User: The target is a WD40 repeat domain-containing protein from the Terrabacteria group.

Target sequence: MSKTFILDLATNQRVALFNPRQQNWNTHFAWSEDGVYVLGKTAVGRATVDALQMNNHRIVKSRFLWVAAGWHPPADV

Starting binder: EEEEEEESESDRRLMKKIRSALRSLALATEGKISEKQFEAMVRYLARTLKEEGSREAILLVKDIVRDLALQYGILDPEEIRNFFRSFAEQ

Predicted complex (target, then binder):
Amino acid sequence: MSKTFILDLATNQRVALFNPRQQNWNTHFAWSEDGVYVLGKTAVGRATVDALQMNNHRIVKSRFLWVAAGWHPPADV
Amino acid sequence: EEEEEEESESDRRLMKKIRSALRSLALATEGKISEKQFEAMVRYLARTLKEEGSREAILLVKDIVRDLALQYGILDPEEIRNFFRSFAEQ
Repeated sequence: MSKTFILDLATNQRVALFNPRQQNWNTHFAWSEDGVYVLGKTAVGRATVDALQMNNHRIVKSRFLWVAAGWHPPADV
Repeated sequence: EEEEEEESESDRRLMKKIRSALRSLALATEGKISEKQFEAMVRYLARTLKEEGSREAILLVKDIVRDLALQYGILDPEEIRNFFRSFAEQ
């Protein structure tokens, strides 16, 4: 199944997945206040988070431990 | 005993691949990932491998690489996918 273009349910727009070689992460994503979730700020960001499962339980648990250890989220993003 | 050594050898080989992949990525971030953070990620993955098995460790390293590669502009989603297809092959 191709993941090149995906539907953003919030705006009902078909969008391409985030491409870090052409797009800035900070435009499309943010860390949640507690640092454990990646939040989509745009149609591209939201669709990418959903399509790539960027907040699955496994990585959220890992981020929680890294926040507690004091080195996540990155200060400059 | 020999089975334990063989399993430990298989785990050791997998951790070597994981460490190499994370090292390359950390270097590409040009200092955004400190040695302390790098070593902490490797330790966590080694614990995951021991406690949860190789499937969970591979899935976790994929998640970590995706976070870092997208955030620091190192690999796009297709490149990440191709990397882990090659990584998982034996």

Expert: All structures and binding changes here are computed predictions, not measurements.

User: Binder Gln37 rests on target Trp71 and hydrogen-bonds to its backbone, while binder Tyr72 grazes target Pro74. If I introduce leucine in place of Gln37 and proline in place of Tyr72, does binding go down?

Expert: Yes, predicted binding drops sharply, so the starting binder remains the working design. The pose shifts: Leu37 meets target Trp66 and Trp71 without the hydrogen bond, and Pro72 meets target Trp25. Proline may disrupt its helix, but either substitution could be responsible.

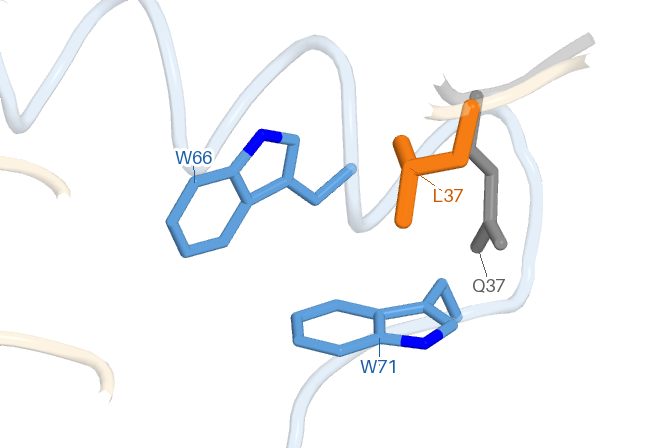
Leucine in place of Gln37 near target Trp66 and Trp71, with the old binder overlaid on the new pose, the old side chain gray, the new orange and target residues blue. Each close-up shows one of several predicted models, with close polar atoms joined by dashes; the discussion ignores those that don't recur across predictions.

User: Binder Asp76 lies against target Pro20. Could serine in its place boost binding?

Expert: No, predicted binding stays about level, and the working design stands. Ser76 only brushes target Asn19 and Pro20, suggesting that this loop's aspartate contributes little.

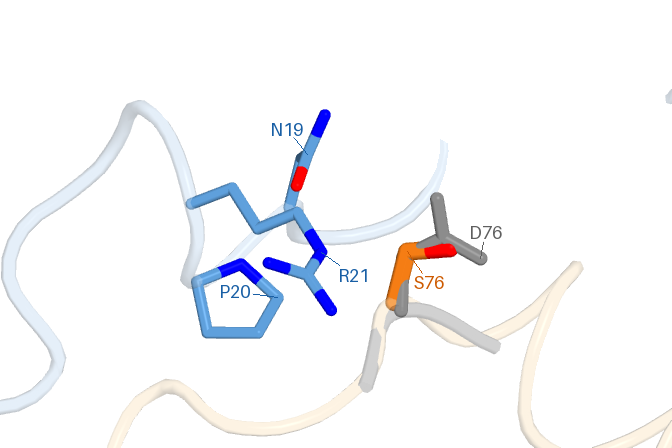
Serine in place of Asp76, beside target Asn19, Pro20 and Arg21.

User: Binder Lys32 forms a salt bridge with target Asp76, and binder Leu75 skims target Pro20 and Arg21. Do glutamine in place of Lys32 and histidine in place of Leu75 tend to improve or spoil binding?

Expert: They are predicted to spoil it, so neither is kept. Gln32 has no stable partner, while His75 stays peripheral. The lost charge pair is a plausible cause, though it is not isolated.

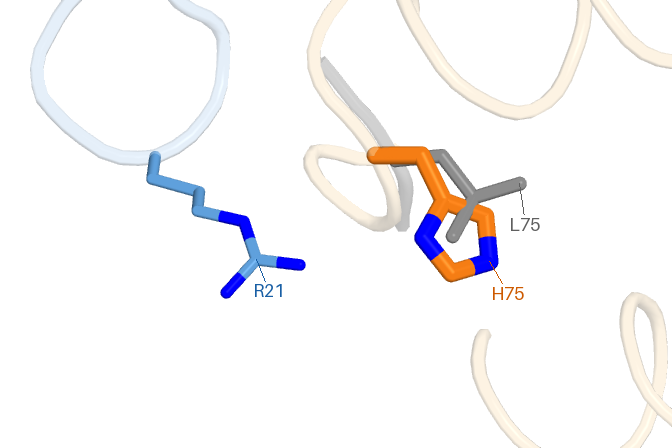
Histidine in place of Leu75, near target Arg21.

User: Binder Tyr44 hydrogen-bonds to target Ser62 and leans on it and Leu65; binder Ile74 bonds through its backbone to target Arg21. Describe the effect of glutamine in place of each.

Expert: None, or nearly none, is predicted, and the working design stays. Gln74 loses contact, but Gln44 hydrogen-bonds to target Ser62 and Trp66, perhaps compensating for the missing ring.

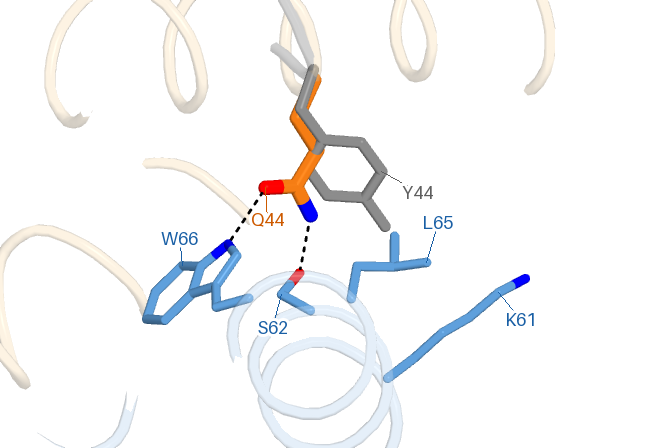
Glutamine in place of Tyr44, among target Ser62, Leu65 and Trp66.

User: Binder Arg66 touches target Leu52 and Met54, hydrogen-bonding to the Leu52 backbone. If I put glutamine in its place, does binding go down?

Expert: No, predicted binding goes up, and this becomes the working design. Gln66 gives up Met54 but keeps both Leu52 interactions. A neutral hydrogen-bond donor may suit this rather nonpolar patch better than a long, charged one.

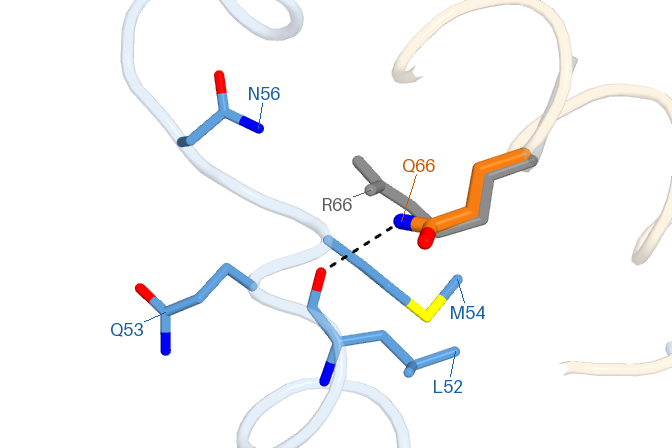
Glutamine in place of Arg66, near target Leu52 and Met54.

User: Binder Ala40 contacts target Trp71, Glu56 grazes target Arg58, Gln71 meets target Trp25, Trp31 and Pro74, and Glu78 touches target Ser2. Could glycine in place of Ala40, aspartate in place of Glu56, isoleucine in place of Gln71 and lysine in place of Glu78 boost binding?

Expert: Yes, a gain is predicted, and all four carry forward. Ile71 nestles against target Trp25, Trp31 and Val77, while the other three make little or no contact. A hydrophobic side chain plausibly suits those tryptophans, though no single substitution can claim the credit.

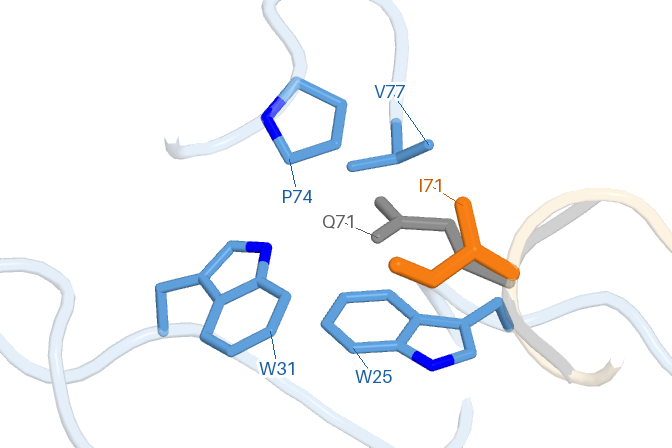
Isoleucine in place of Gln71, with target Trp25, Trp31, Pro74 and Val77.

User: Binder Tyr44 contacts target Ser62 and Leu65, Leu60 target Arg58 and Ile59, and Gln66 target Leu52; binder Asp67 touches target Ile59 and pairs with Arg63. Do leucine in place of Tyr44, isoleucine in place of Leu60, serine in place of Gln66 and leucine in place of Asp67 improve or spoil binding?

Expert: They spoil it badly in the prediction and are discarded. The binder shifts, bringing Leu44 to target Trp66, Ile60 to target Ser62, and Leu67 to target Trp25, Trp31 and Trp66. Ser66 touches nothing consistently. Losing the polar anchors at binder positions 66 and 67 may let the helix slide.

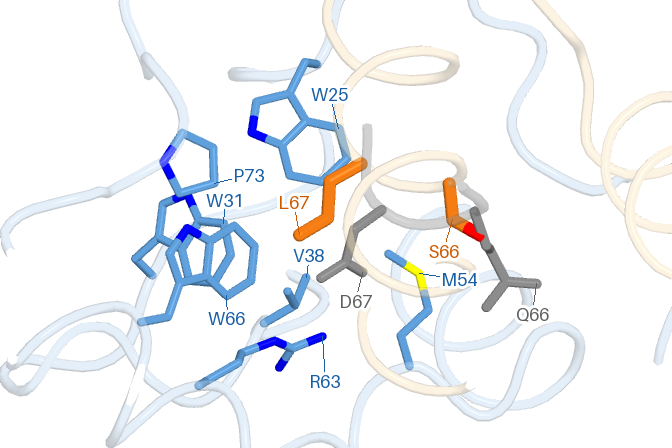
Leucine in place of Asp67 and serine in place of Gln66, with target Trp25, Trp31, Met54, Arg63 and Trp66.

User: Binder Asp63 hydrogen-bonds to target Asn56, forms a salt bridge with Arg58 and touches Ile59. What follows from tyrosine in its place, plus serine in place of Tyr44, which lies on target Ser62 and Leu65?

Expert: Little predicted change, so the working design stays. Ser44 hydrogen-bonds to target Trp66, while Tyr63 bonds to target Gln53 and covers Asn56 and Ile59. Binder Asp56 takes over the Arg58 salt bridge, possibly cushioning the loss.

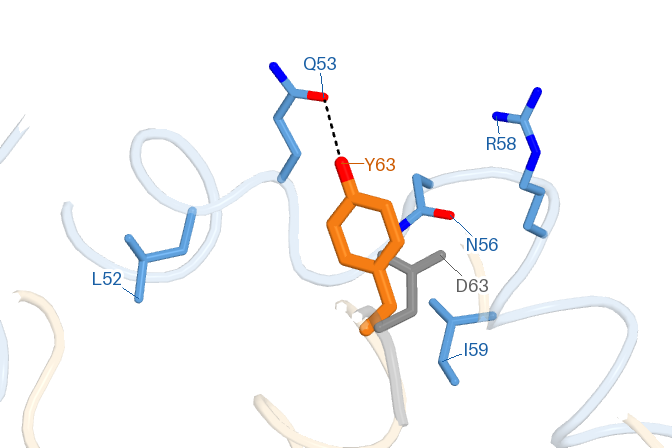
Tyrosine in place of Asp63, near target Gln53, Asn56, Arg58 and Ile59.

User: Binder Leu59 and Asp63 engage target Arg58, Gln66 holds target Leu52, and Ile71 meets target Trp25, Trp31 and Val77. With arginine in place of Leu59, tyrosine in place of Asp63, arginine in place of Gln66 and leucine in place of Ile71, does binding go down?

Expert: Yes, predicted binding plunges, and none is kept. No reliable pose emerges, so the cause is uncertain. Adding positive charge while removing an acid near target Arg58 could be repulsive.

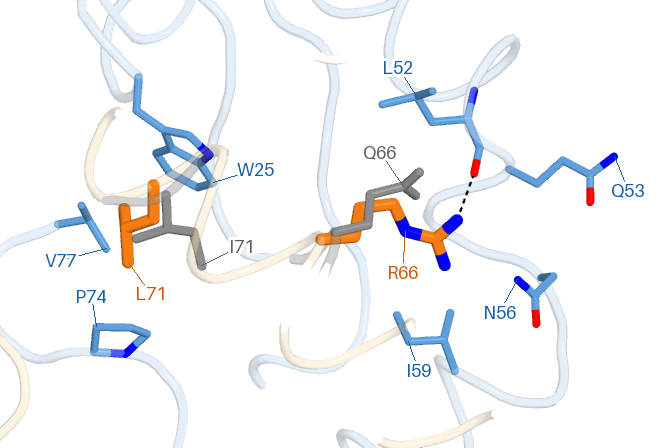
Leucine in place of Ile71 and arginine in place of Gln66, with target Trp25, Leu52, Asn56 and Val77.

User: Binder Ile80 has no lasting target contact. Could leucine in its place boost binding?

Expert: No, it likely reduces binding, and Ile80 stays. Leu80 makes no stable contact either, so the contacts leave this predicted decline unexplained.

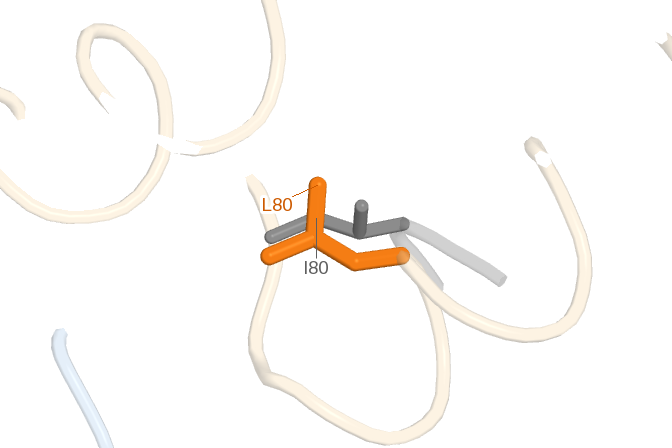
Leucine in place of Ile80, with no target residue close enough to show.

User: Binder Gln37 rests on target Trp71, and Leu75 skims target Pro20 and Arg21. Do arginine in place of Gln37 and methionine in place of Leu75 improve or spoil binding?

Expert: They are predicted to improve it, and both join the working design. Arg37 spans target Trp71 and Pro74, Met75 remains peripheral, and binder Tyr44 regains its hydrogen bond to target Ser62. Arginine often lies well against aromatic rings, which may help, although its contribution is not isolated.

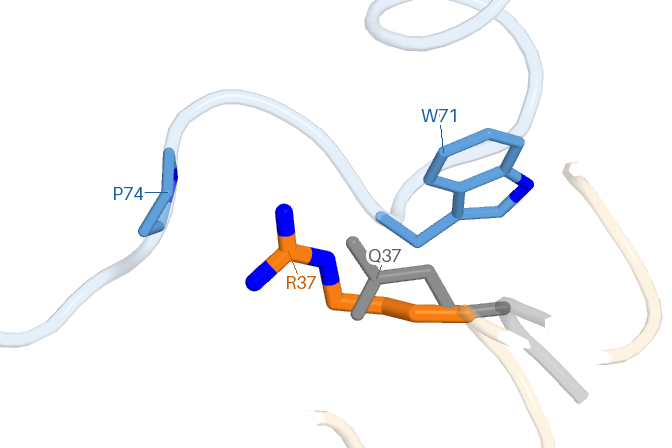
Arginine in place of Gln37, beside target Trp71 and Pro74.

User: Binder Thr48 has no consistent partner, and Pro77 sits against target Leu17 and Leu52. What comes of valine in place of Thr48 and leucine in place of Pro77?

Expert: Level, roughly, in the prediction, so neither is adopted. Val48 stays out of contact, and Leu77 keeps target Leu17 while trading Leu52 for Pro20, apparently an even hydrophobic exchange.

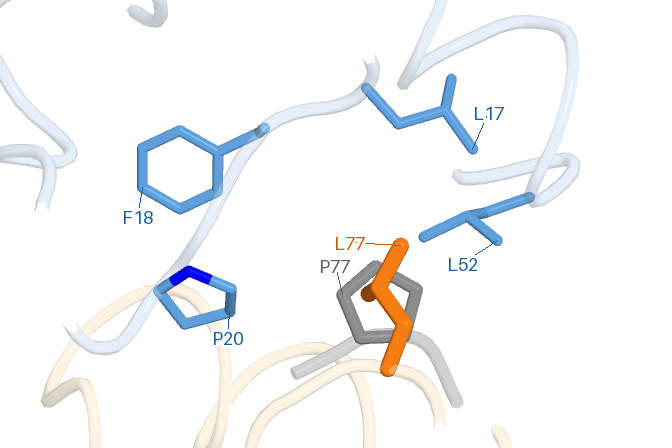
Leucine in place of Pro77, among target Leu17, Phe18, Pro20 and Leu52.

User: Binder Arg37 covers target Trp71 and Pro74, and Asp63 engages target Asn56, Arg58 and Ile59. If I introduce isoleucine in place of Arg37 and tyrosine in place of Asp63, does binding go down?

Expert: Yes, predicted binding drops, and the working design stands. Ile37 reaches only Trp71, and Tyr63 touches Asn56 and Ile59 without polar bonds. Since Tyr63 was tolerated alongside Ser44, losing arginine's reach may matter, but both could contribute.

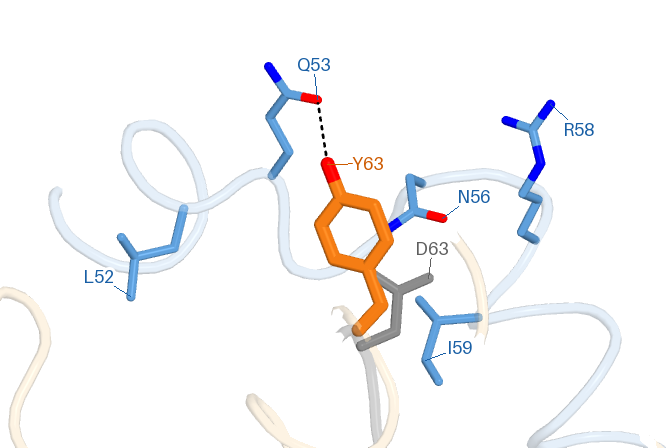
Tyrosine in place of Asp63, with target Asn56, Arg58 and Ile59.

User: Binder Tyr44 bonds to target Ser62 and touches Leu65 and Trp66. Binder Leu59 and Asp63 engage target Arg58, and Glu79 pairs with target Arg21. Could phenylalanine in place of Tyr44, isoleucine in place of Leu59, tyrosine in place of Asp63 and glutamine in place of Glu79 boost binding?

Expert: No, a decline is predicted, and all are dropped. Phe44 meets target Leu65, Trp66 and Ala69 but cannot bond to Ser62. Ile59 and Tyr63 lie against target Arg58, and Gln79 keeps only a hydrogen bond to target Arg21. The new packing probably fails to repay two lost salt bridges and binder Gln66's lost hold on target Leu52.

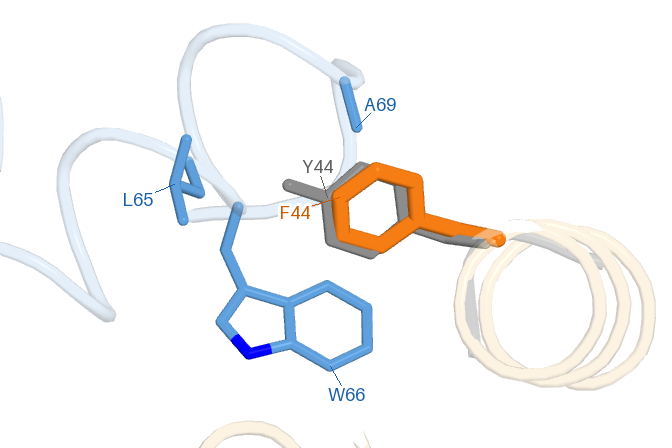
Phenylalanine in place of Tyr44 near target Leu65, Trp66 and Ala69, with the old binder overlaid on the new pose.

User: Binder Leu60 leans on target Arg58. Does tyrosine in its place tend to improve or spoil binding?

Expert: It is predicted to spoil it, so leucine stays. Tyr60 still touches Arg58, and no lost contact explains the decline; the ring may simply fit less well.

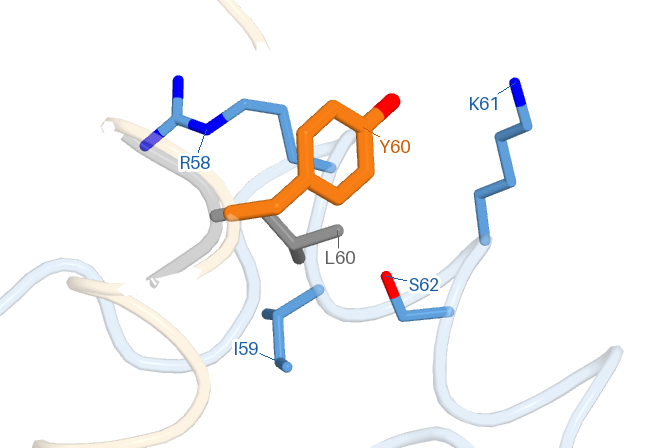
Tyrosine in place of Leu60, near target Arg58, Ile59, Lys61 and Ser62.

User: Binder Ile71 rests on target Trp25, and Leu60 on target Arg58. What follows from glutamate in place of Ile71 with tyrosine in place of Leu60?

Expert: Decline, and a steep one in the prediction, so neither is kept. Tyr60 adds a hydrogen bond to target Lys61, and Glu71 still touches Trp25. Tyrosine alone costs less, suggesting that a negative charge is unwelcome beside this tryptophan.

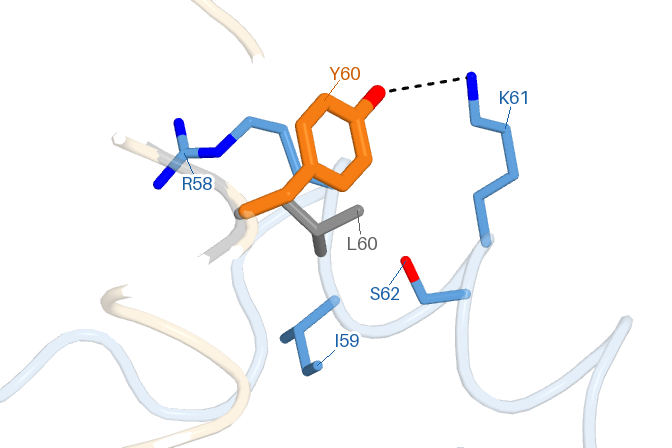
Tyrosine in place of Leu60, with target Arg58, Ile59, Lys61 and Ser62.

User: Which design is best overall?

Expert: The working design with Arg37, Gly40, Asp56, Gln66, Ile71, Met75 and Lys78 has a confidently modelled interface and is predicted to bind far better than the start.

Final binder: EEEEEEESESDRRLMKKIRSALRSLALATEGKISEKRFEGMVRYLARTLKEEGSRDAILLVKDIVQDLALIYGIMDPKEIRNFFRSFAEQ

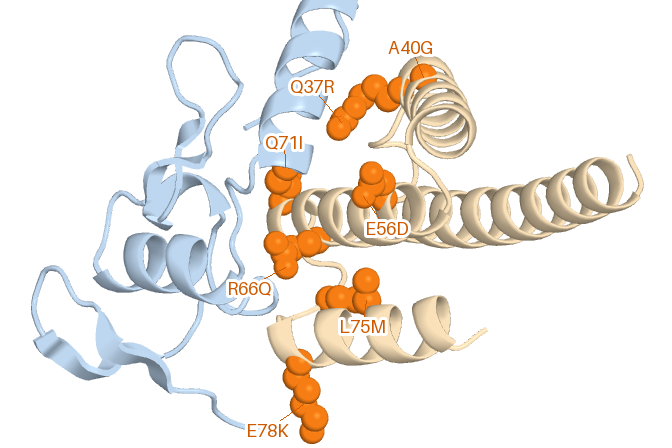
The final complex, target pale blue and binder pale orange, with side chains that differ from the start as orange spheres.

User: What does this target want from a binder?

Expert: The predictions favor hydrophobic contacts held in register by polar ones. Binder Met41, Ile64 and Ile71 cover target Trp71, Trp66 and Trp25 respectively, while binder Leu70 and Pro77 cover the patch around target Leu17, Phe18, Pro20 and Leu52. Binder Asp63, Asp67 and Glu79 pair with target Arg58, Arg63 and Arg21.

The clearest preferences are glutamine over arginine at binder position 66, leucine over tyrosine at 60, and isoleucine over leucine at 80. Combined substitutions also point to arginine at 37, a hydrophobic residue at 71 and a hydrogen-bonding side chain at 44, while 76 and 77 seem tolerant. The predictions discourage glutamate at 71, removing several polar anchors together and, less certainly, proline at 72, losing Lys32 or adding positive charge near target Arg58.